The target was a DUF3253 domain-containing protein from Sneathiella. The site on it was a mostly helical surface with adjoining loops, where small alanines lay among charged and aromatic side chains.

Target sequence: MTDARNKSDDEATSPAEEDPVIGYILRAVSSGKDVAPQEIAAAIAADRAKPTAPEDIWRKYMTAVRQQAIHLARQDKLLIIRKGEVADPNDFKGLYKLRKVSSD

The binder was an antibody Fv, with these starting heavy and light variable domains: VH: EVQLVESGGGLVQPGGSLKLSCAASGFTFSDYYMNWVRQAPGKGLEWVARILNKENDYDTYYADSVKDRFTISRDDSKNTAYLQMNNLKTEDTAVYYCAREEKYRFQPLDYWGQGTLVTVSS VL: QTVVTQEPSLTVSPGGTVTLTCGSSTGAVTFVHLPNWVQQKPGQAPRGLIGSTSNRASGTPARFSGSLLGGKAALTLSGVQPEDEAEYYCLLYVRGQRVFGGGTKLTVL

The predicted pose of the binder on its target:
């Protein structure tokens, strides 16, 4: 019988290496201010894009930021904010900002 | 407490070489990018070079004025950044500061060392 | 060659409000330029005050705030103190380069 409880296989290197986009999101919101996803995408691009890339290369990272923001919000680790109100991570359109979840 | 201490400055003739060191303490060095910034006597600040951390493959960036002459590096086991300066010119005369930059780029270059003087003179 | 432009000098009375600006020869300054503000007092090493437009370092007094204003990065000091007399540099990320402005000498009198 394969030992399914030997969780070392499922967590050896892959999920333990969190998507670096998560690090950018959580650090960006850590001040408690609402942060536009464009600012996060720009920070990622500044670290990862080649110097010869177009100045708008940060747009390439917008989908990744949105995907990880939704992922975090579904886990109650992040708030998605539209027009000053918390949005449903499963159903929102248009411009949004990100806010940290308050912890006490 | 956070400390950055530069060393290795001195007097050198044009065409010469120097290697600067920046010893860091009081923080998790591997979580930070490192920068070299210089200030010529009586002048403003000029960014020189930047090295990212291991998570970002230690990628390096250089000002055009020093590209191909200067090499930034780091040794995380020693909490030290380096600047190898080759083919030095009189216009490279400056105080050289190292400064830390928190990964993810949302925070400023908050802590700087006191600097080390490099004088390039014939 | 990218040039980052700041006012060469400004004067403000203690308790007053002053805004320093930072423009780029490449066009409008936006969030993609990740503006930083650095303070240097005479005879001292610099210290970072503000990163990514508006984020204060933990030791930065609340009277310092950063923003984007009219296509430039801006540093606003409200309730200026005598110890704020210093040179202030902005730093922009442009095309893989980090470029300092020429600095603004702030005089408090």
């Amino acid at each position: 019988m394969t030992d399914a409880r030997n969780k070392s296989d499922d967590e050896a290197t892959s999920p333990a290496e969190e998507d670096p986009v998560i690090g950018y999101i959580l650090r960006a919101v850590s001040s408690g201010k609402d942060v536009a996803p464009q600012e996060i995408a720009a920070a990622i691009a500044a670290d990862r894009a080649k110097p010869t890339a177009p100045e708008d290369i940060w747009r390439k990272y917008m989908t990744a930021v949105r995907q990880q923001a939704i992922h975090l919000a579904r886990q109650d680790k992040l708030l998605i904010i539209r027009k000053g109100e918390v949005a449903d991570p499963n159903d929102f359109k248009g411009l949004y900002k990100l806010r940290k979840v308050s912890s006490d | 407490e956070v400390q950055l201490v530069e060393s290795g400055g001195g007097l050198v003739q044009p065409g010469g070489s120097l290697k600067l060191s920046c010893a860091a303490s009081g923080f998790t060095f591997s979580d930070y990018y490192m920068n070299w910034v210089r200030q010529a006597p009586g002048k403003g600040l000029e960014w020189v070079a930047r090295i990212l951390n291991k998570e970002n493959d230690y990628d390096t960036y250089y000002a055009d004025s020093v590209k191909d002459r200067f090499t930034i590096s780091r040794d995380d086991s020693k909490n030290t950044a380096y600047l190898q300066m080759n083919n030095l010119k009189t216009e490279d005369t400056a105080v050289y500061y190292c400064a830390r930059e928190e990964k993810y780029r949302f925070q400023p270059l908050d802590y700087w060392g006191q600097g080390t003087l490099v004088t390039v003179s014939s | 060659q990218t040039v980052v432009t700041q006012e060469p000098s400004l004067t403000v009375s203690p308790g007053g409000t002053v805004t320093l600006t930072c423009g780029s020869s490449t066009g409008a300054v936006t969030f993609v330029h990740l503006p930083n503000w650095v303070q240097q007092k005479p005879g001292q090493a610099p210290r970072g005050l503000i990163g990514s437009t508006s984020n204060r370092a933990s030791g930065t007094p609340a009277r310092f705030s950063g923003s984007l204003l009219g296509g430039k990065a801006a540093l606003t000091l409200s309730g200026v103190q005598p110890e704020d007399e210093a040179e202030y540099y902005c730093l922009l990320y442009v095309r893989g380069q980090r470029v300092f402005g020429g600095g603004t000498k702030l005089t408090v009198l």

Binder residues carry the prefix H: for heavy or L: for light, and residues without a prefix belong to the target. Numbering is sequential along each chain and follows no antibody scheme. All structures and effects on binding were computed, not measured.

In the starting model, H:Tyr33, H:Arg50, H:Leu52, H:Tyr61 and H:Arg105 gathered around target Asp47. Other CDR-H3 residues met Arg27 and its neighbors, while the light chain reached Gln38, Glu39, Ala42, Ala46 and Trp58. Each mutant was made from and compared with the current lead, initially this starting design.

## Mutant 1: L:F31Y

The CDR-L1 mutation L:F31Y left predicted binding about unchanged and was not kept. L:Phe31 had rested against Gln38, Glu39 and Trp58, whereas the tyrosine retained only Glu39. Elsewhere, H:Arg50 gained a hydrogen bond to the Ala46 backbone and H:Tyr61 reached Pro51, but Asp47 lost its salt bridge with H:Arg105 and came near the similarly charged H:Glu101. These gains and losses may have canceled out.

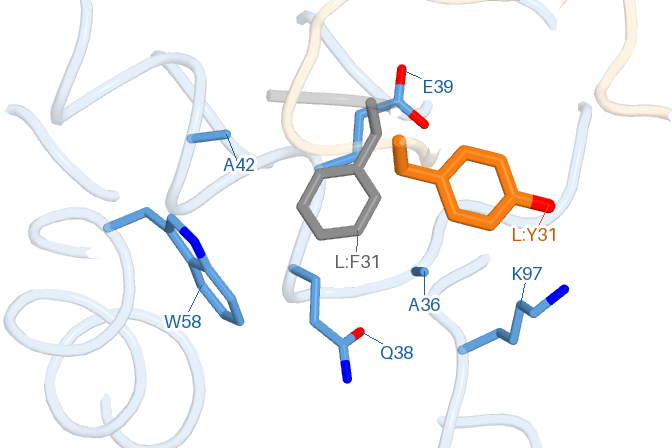
L:F31Y, with the old side chain in gray, the new one in orange, and target Ala36, Gln38, Glu39, Ala42, Trp58 and Lys97 in blue. Here and below, any dashes link polar atoms that lie close in one sampled model; only those that persist from model to model count as bonds in the text.

## Mutant 2: H:L52N

H:L52N, in CDR-H2, was computed to be favorable, and this mutant became the current lead. The leucine had simply leaned on Asp47, while the asparagine formed a hydrogen bond to its backbone. An amide can pair with exposed peptide groups as a hydrocarbon cannot, which plausibly outweighed the loss of the salt bridge between H:Arg50 and Asp47.

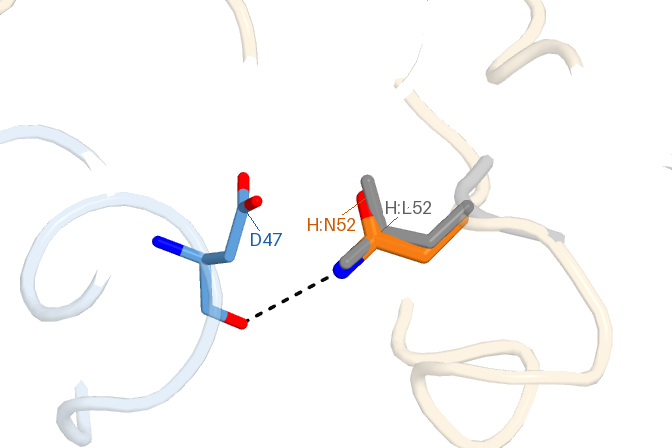
H:L52N beside target Asp47.

## Mutant 3: L:F31Y

Tried again with H:Asn52 in place, L:F31Y gave a better predicted binder and was carried forward. The ring kept Glu39 but gave up Gln38, Ala42 and Trp58, so its own contacts did not explain the gain. The benefit may have come from new packing elsewhere: H:Arg105 against Ala43, H:Phe106 against Glu39, and L:Val32 against Gln38. The same mutation had thus fared differently in a new background.

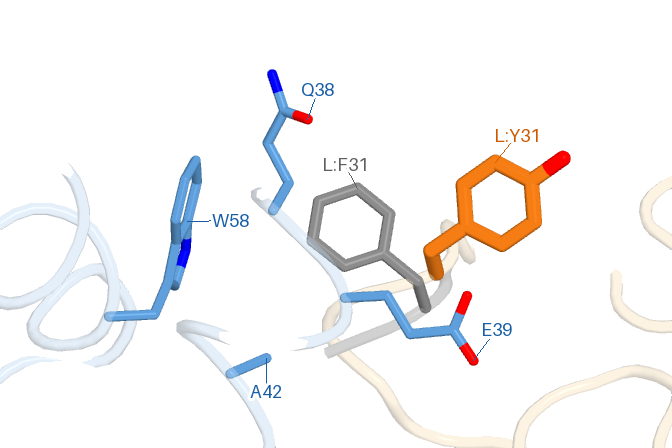
L:F31Y with target Gln38, Glu39, Ala42 and Trp58.

## Mutant 4: H:F106L

With H:F106L in CDR-H3, the modelled interaction got weaker, and the phenylalanine stayed. Its ring had spanned Tyr24, Arg27, Ala28, Glu39, Ile40 and Ala43, of which leucine reached only Ala28. The smaller side chain probably could not cover so broad a patch, and a new hydrogen bond from H:Arg105 to the Ala46 backbone did not make up the difference.

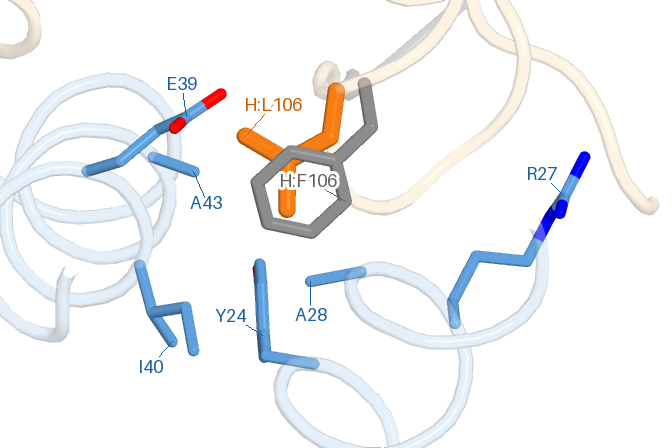
H:F106L among target Tyr24, Arg27, Ala28, Glu39, Ile40 and Ala43.

## Mutant 5: L:Y31H

The L:Y31H mutant was inferior by the score and was set aside. Tyrosine and histidine both lay against Glu39, so the contacts offered no clear reason. The smaller, more polar imidazole ring may have buried less surface at this CDR-L1 position.

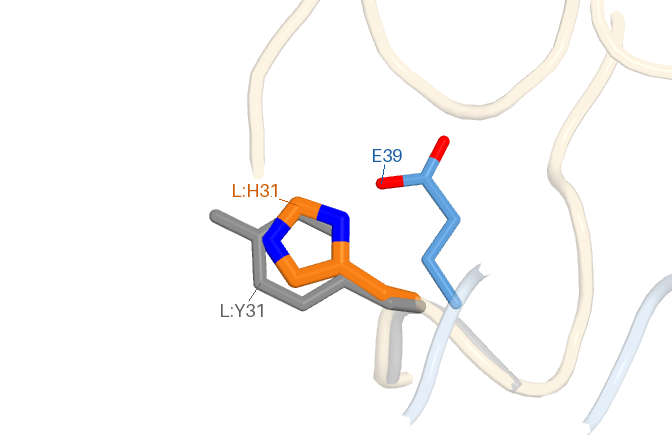
L:Y31H next to target Glu39.

## Mutant 6: H:R105Q

The predicted effect of H:R105Q, in CDR-H3, was positive, and the mutation joined the current lead. Glutamine preserved the packing against Ala43 and Ala46 and replaced the salt bridge to Asp47 with a hydrogen bond. Burying a charge means stripping away its water, so a shorter, neutral donor may have served Asp47 at lower cost.

The surroundings shifted too. H:Arg50 bonded to the Asp47 backbone and H:Tyr61 met Pro51, although H:Glu101 came close to Asp47 and H:Phe106 drew away from Tyr24, Glu39 and Ile40.

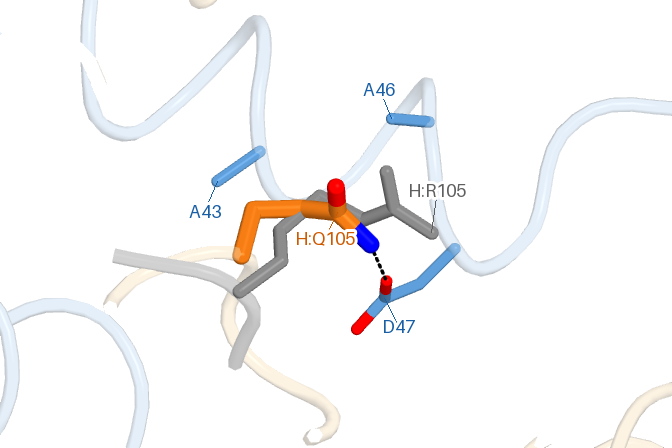
H:R105Q with target Ala43, Ala46 and Asp47.

## Mutant 7: H:F106L

Repeated in the H:Gln105 background, H:F106L was computed to be roughly neutral and was not adopted. Here the phenylalanine touched Arg27, Ala28 and Ser31, and leucine held on to Arg27 and Ala28. The H:Arg50 bond to Asp47 and a contact between L:Leu34 and Ala43 also disappeared. With the ring already covering less of the target than before, there was probably less to lose by replacing it.

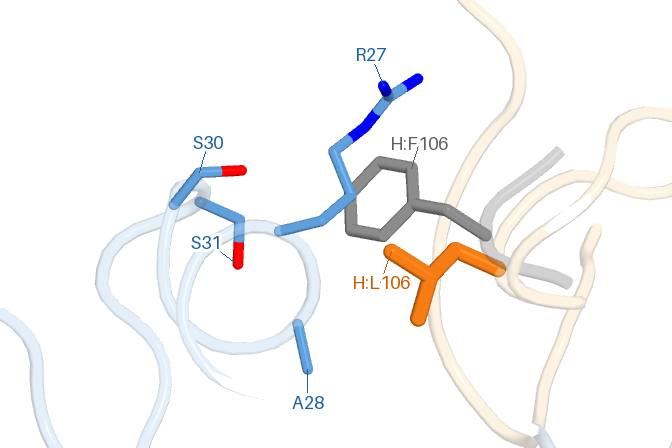
H:F106L near target Arg27, Ala28, Ser30 and Ser31.

## Mutant 8: H:Q105F

H:Q105F produced a poorer predicted binder, so the glutamine remained. Phenylalanine sat against Ala43, Ala46 and Asp47 but could offer no side-chain hydrogen bond, and H:Arg50 also lost its bond to the Asp47 backbone. H:Phe106 traded Ser31 for Glu39, Ile40 and Ala43, and H:Glu101 no longer crowded Asp47. Those apparent benefits may have been outweighed by covering a carboxylate with a nonpolar ring.

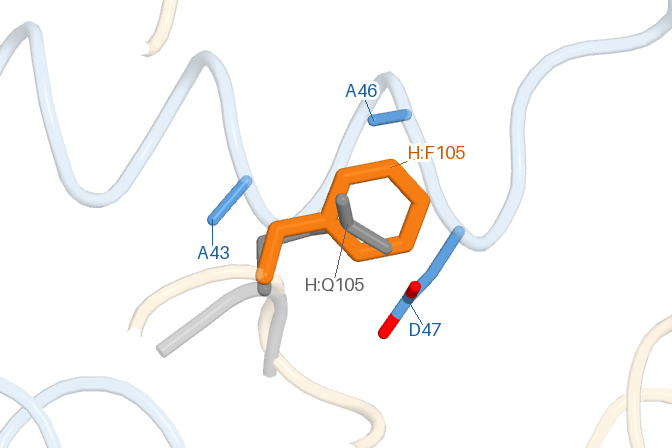
H:Q105F beside target Ala43, Ala46 and Asp47.

## Mutant 9: H:N52K

By the score, H:N52K was level with the current lead, which stayed as it was. Like asparagine, lysine hydrogen-bonded to the Asp47 backbone, and it also bonded to those of Ala46 and Ala49. Salt bridges appeared from H:Glu55 to Arg48 and from H:Asp57 to Lys50, while H:Arg50 lost its Asp47 bond and L:Leu34 left Ala43. The added contacts brought no predicted gain, perhaps because ordering and dehydrating a flexible, charged side chain is costly.

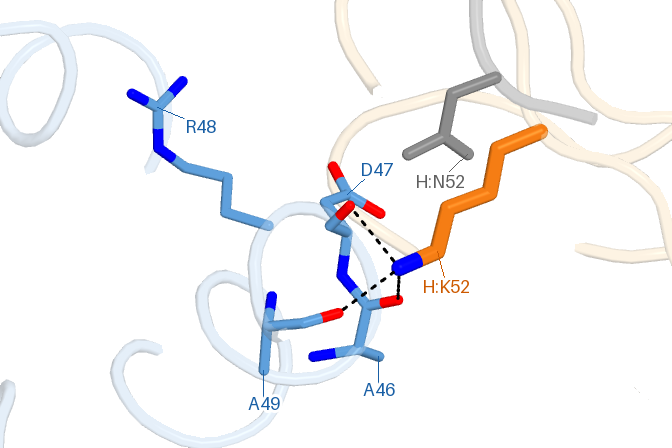
H:N52K with target Ala46, Asp47, Arg48 and Ala49.

## Mutant 10: H:Q107Y

The modelled interaction hardly changed with H:Q107Y, and this CDR-H3 mutation was dropped. Glutamine had only grazed Arg27, whereas tyrosine packed against it, and H:Phe106 recovered Tyr24, Glu39 and Ile40. H:Glu101 also moved clear of Asp47. Possibly offsetting this, H:Arg50 lost its bond to the Asp47 backbone and H:Gln105 slipped off Ala43.

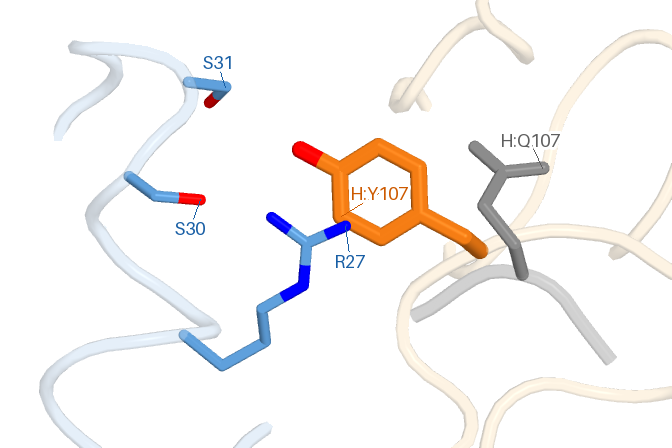
H:Q107Y near target Arg27, Ser30 and Ser31.

## Mutant 11: L:Y93H

In CDR-L3, L:Y93H had no clear predicted effect and was not retained. Either ring rested on Ala46, suggesting that this small contact did not specifically require tyrosine. New hydrogen bonds to Lys33, from L:Asn55 and the L:Ser52 backbone, came with the loss of the H:Arg50 bond to Asp47.

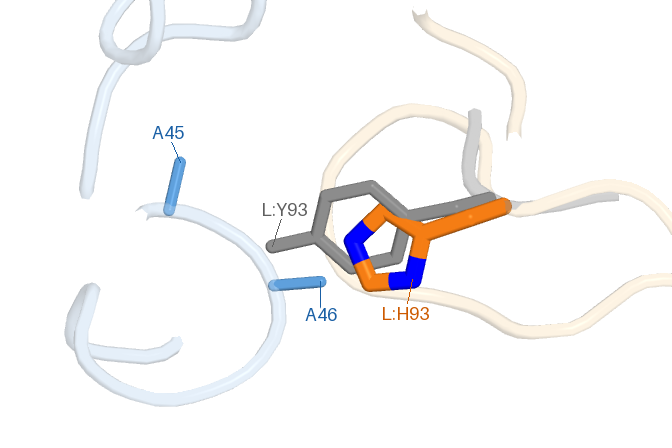
L:Y93H beside target Ala45 and Ala46.

## Mutant 12: H:E101L

The CDR-H3 mutant H:E101L was superior by the score and became the current lead. Glutamate had held a negative charge close to Asp47, while leucine made no lasting contact with the target, so relief of repulsion was the likeliest explanation. In addition, H:Asn56 gained a hydrogen bond to Arg48, and H:Phe106 returned to Tyr24 and Glu39. The gain came even though H:Arg50 and the H:Tyr104 backbone lost bonds to Asp47 and H:Gln105 left Ala43.

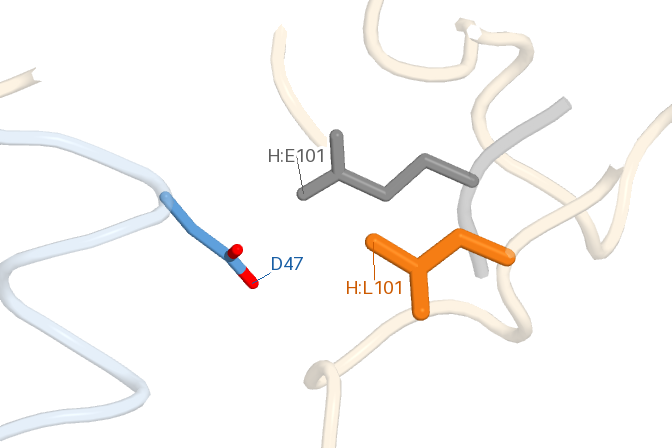
H:E101L and target Asp47.

## Mutant 13: H:Q105L

H:Q105L was computed to be unfavorable and was discarded. Leucine exchanged the hydrogen bond to Asp47 for packing against Ala46 and Asp47, and the contacts of H:Asn56 with Arg48 and H:Gln107 with Arg27 were lost. Together with the phenylalanine result, this suggested that Asp47 preferred a polar partner here to a hydrophobic one, whether aromatic or aliphatic.

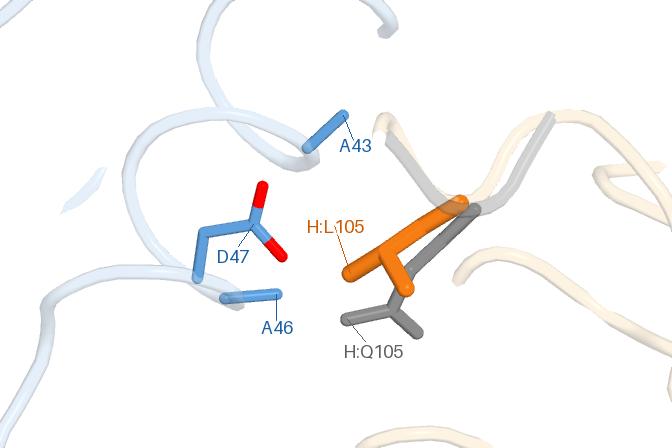
H:Q105L with target Ala43, Ala46 and Asp47.

## Mutant 14: L:S52K

The predicted effect of L:S52K, in CDR-L2, was strongly negative, and the serine was kept. It had hydrogen-bonded to Glu39, but with lysine the complex could not be modelled reliably, leaving no new contacts to interpret. Although lysine might seem a natural partner for glutamate, it may have been too long for a gap that serine already bridged.

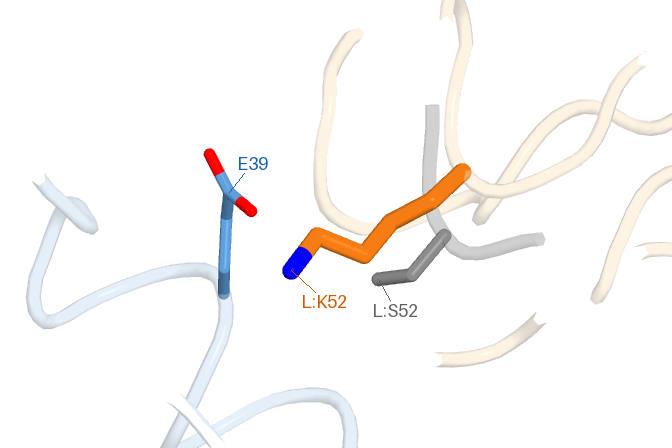
L:S52K and target Glu39.

## Mutant 15: L:V32A

L:V32A weakened the modelled interaction and was not carried forward. This CDR-L1 valine had nestled against Gln38, Ala42 and Trp58, whereas alanine touched only Trp58. Removing the branch probably left a gap, for which a new bond from H:Gln105 to the Ala46 backbone did not compensate. H:Gln107 also lost contact with Arg27.

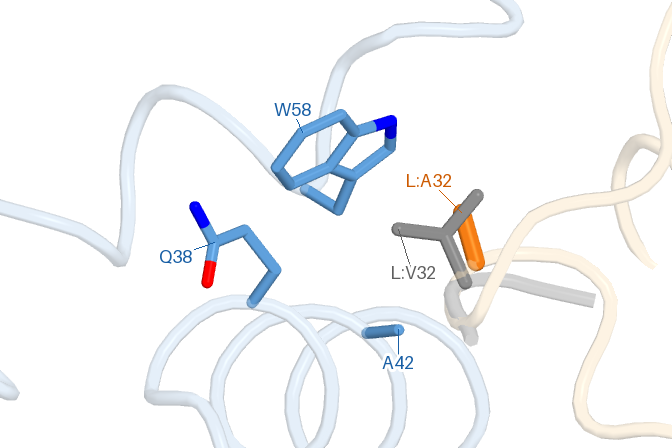
L:V32A among target Gln38, Ala42 and Trp58.

## The final design

The best design overall was mutant 12, combining H:L52N/E101L/R105Q with L:F31Y. It was a far better predicted binder than the starting Fv, and its interface was modelled with confidence.

Final sequence: VH: EVQLVESGGGLVQPGGSLKLSCAASGFTFSDYYMNWVRQAPGKGLEWVARINNKENDYDTYYADSVKDRFTISRDDSKNTAYLQMNNLKTEDTAVYYCARLEKYQFQPLDYWGQGTLVTVSS VL: QTVVTQEPSLTVSPGGTVTLTCGSSTGAVTYVHLPNWVQQKPGQAPRGLIGSTSNRASGTPARFSGSLLGGKAALTLSGVQPEDEAEYYCLLYVRGQRVFGGGTKLTVL

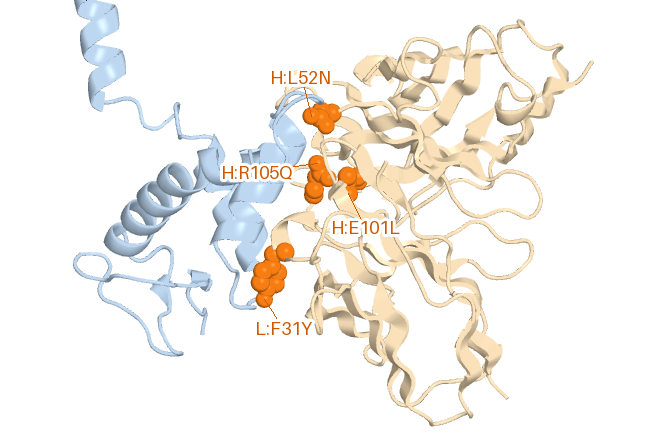
The whole final complex, with the target in pale blue, the binder in pale orange, and side chains that differ from the start as orange spheres.

## What the predictions favored

Around target Asp47, the predictions favored hydrogen-bonding partners: H:Tyr33 and H:Tyr61 were present from the start, a polar residue at H:52 reached the backbone, and neutral glutamine did best at H:105. Neighboring H:101 did better as leucine than as glutamate, even without a steady contact. Around Arg27, H:Glu102 supplied a salt bridge and H:Tyr104 supplied packing, though neither was varied, and a large ring at H:106 was preferred when it could extend from Tyr24 to Ala43.

On the light chain, the favored side chains were tyrosine at L:31 against Glu39, branched valine at L:32 against Gln38, Ala42 and Trp58, and small, polar serine at L:52. H:107 and L:93 each tolerated the substitution tried. The predictions argued against a negative charge beside Asp47, hydrophobic residues at H:105, histidine at L:31, trimming well-packed side chains at H:106 or L:32, and above all lysine at L:52.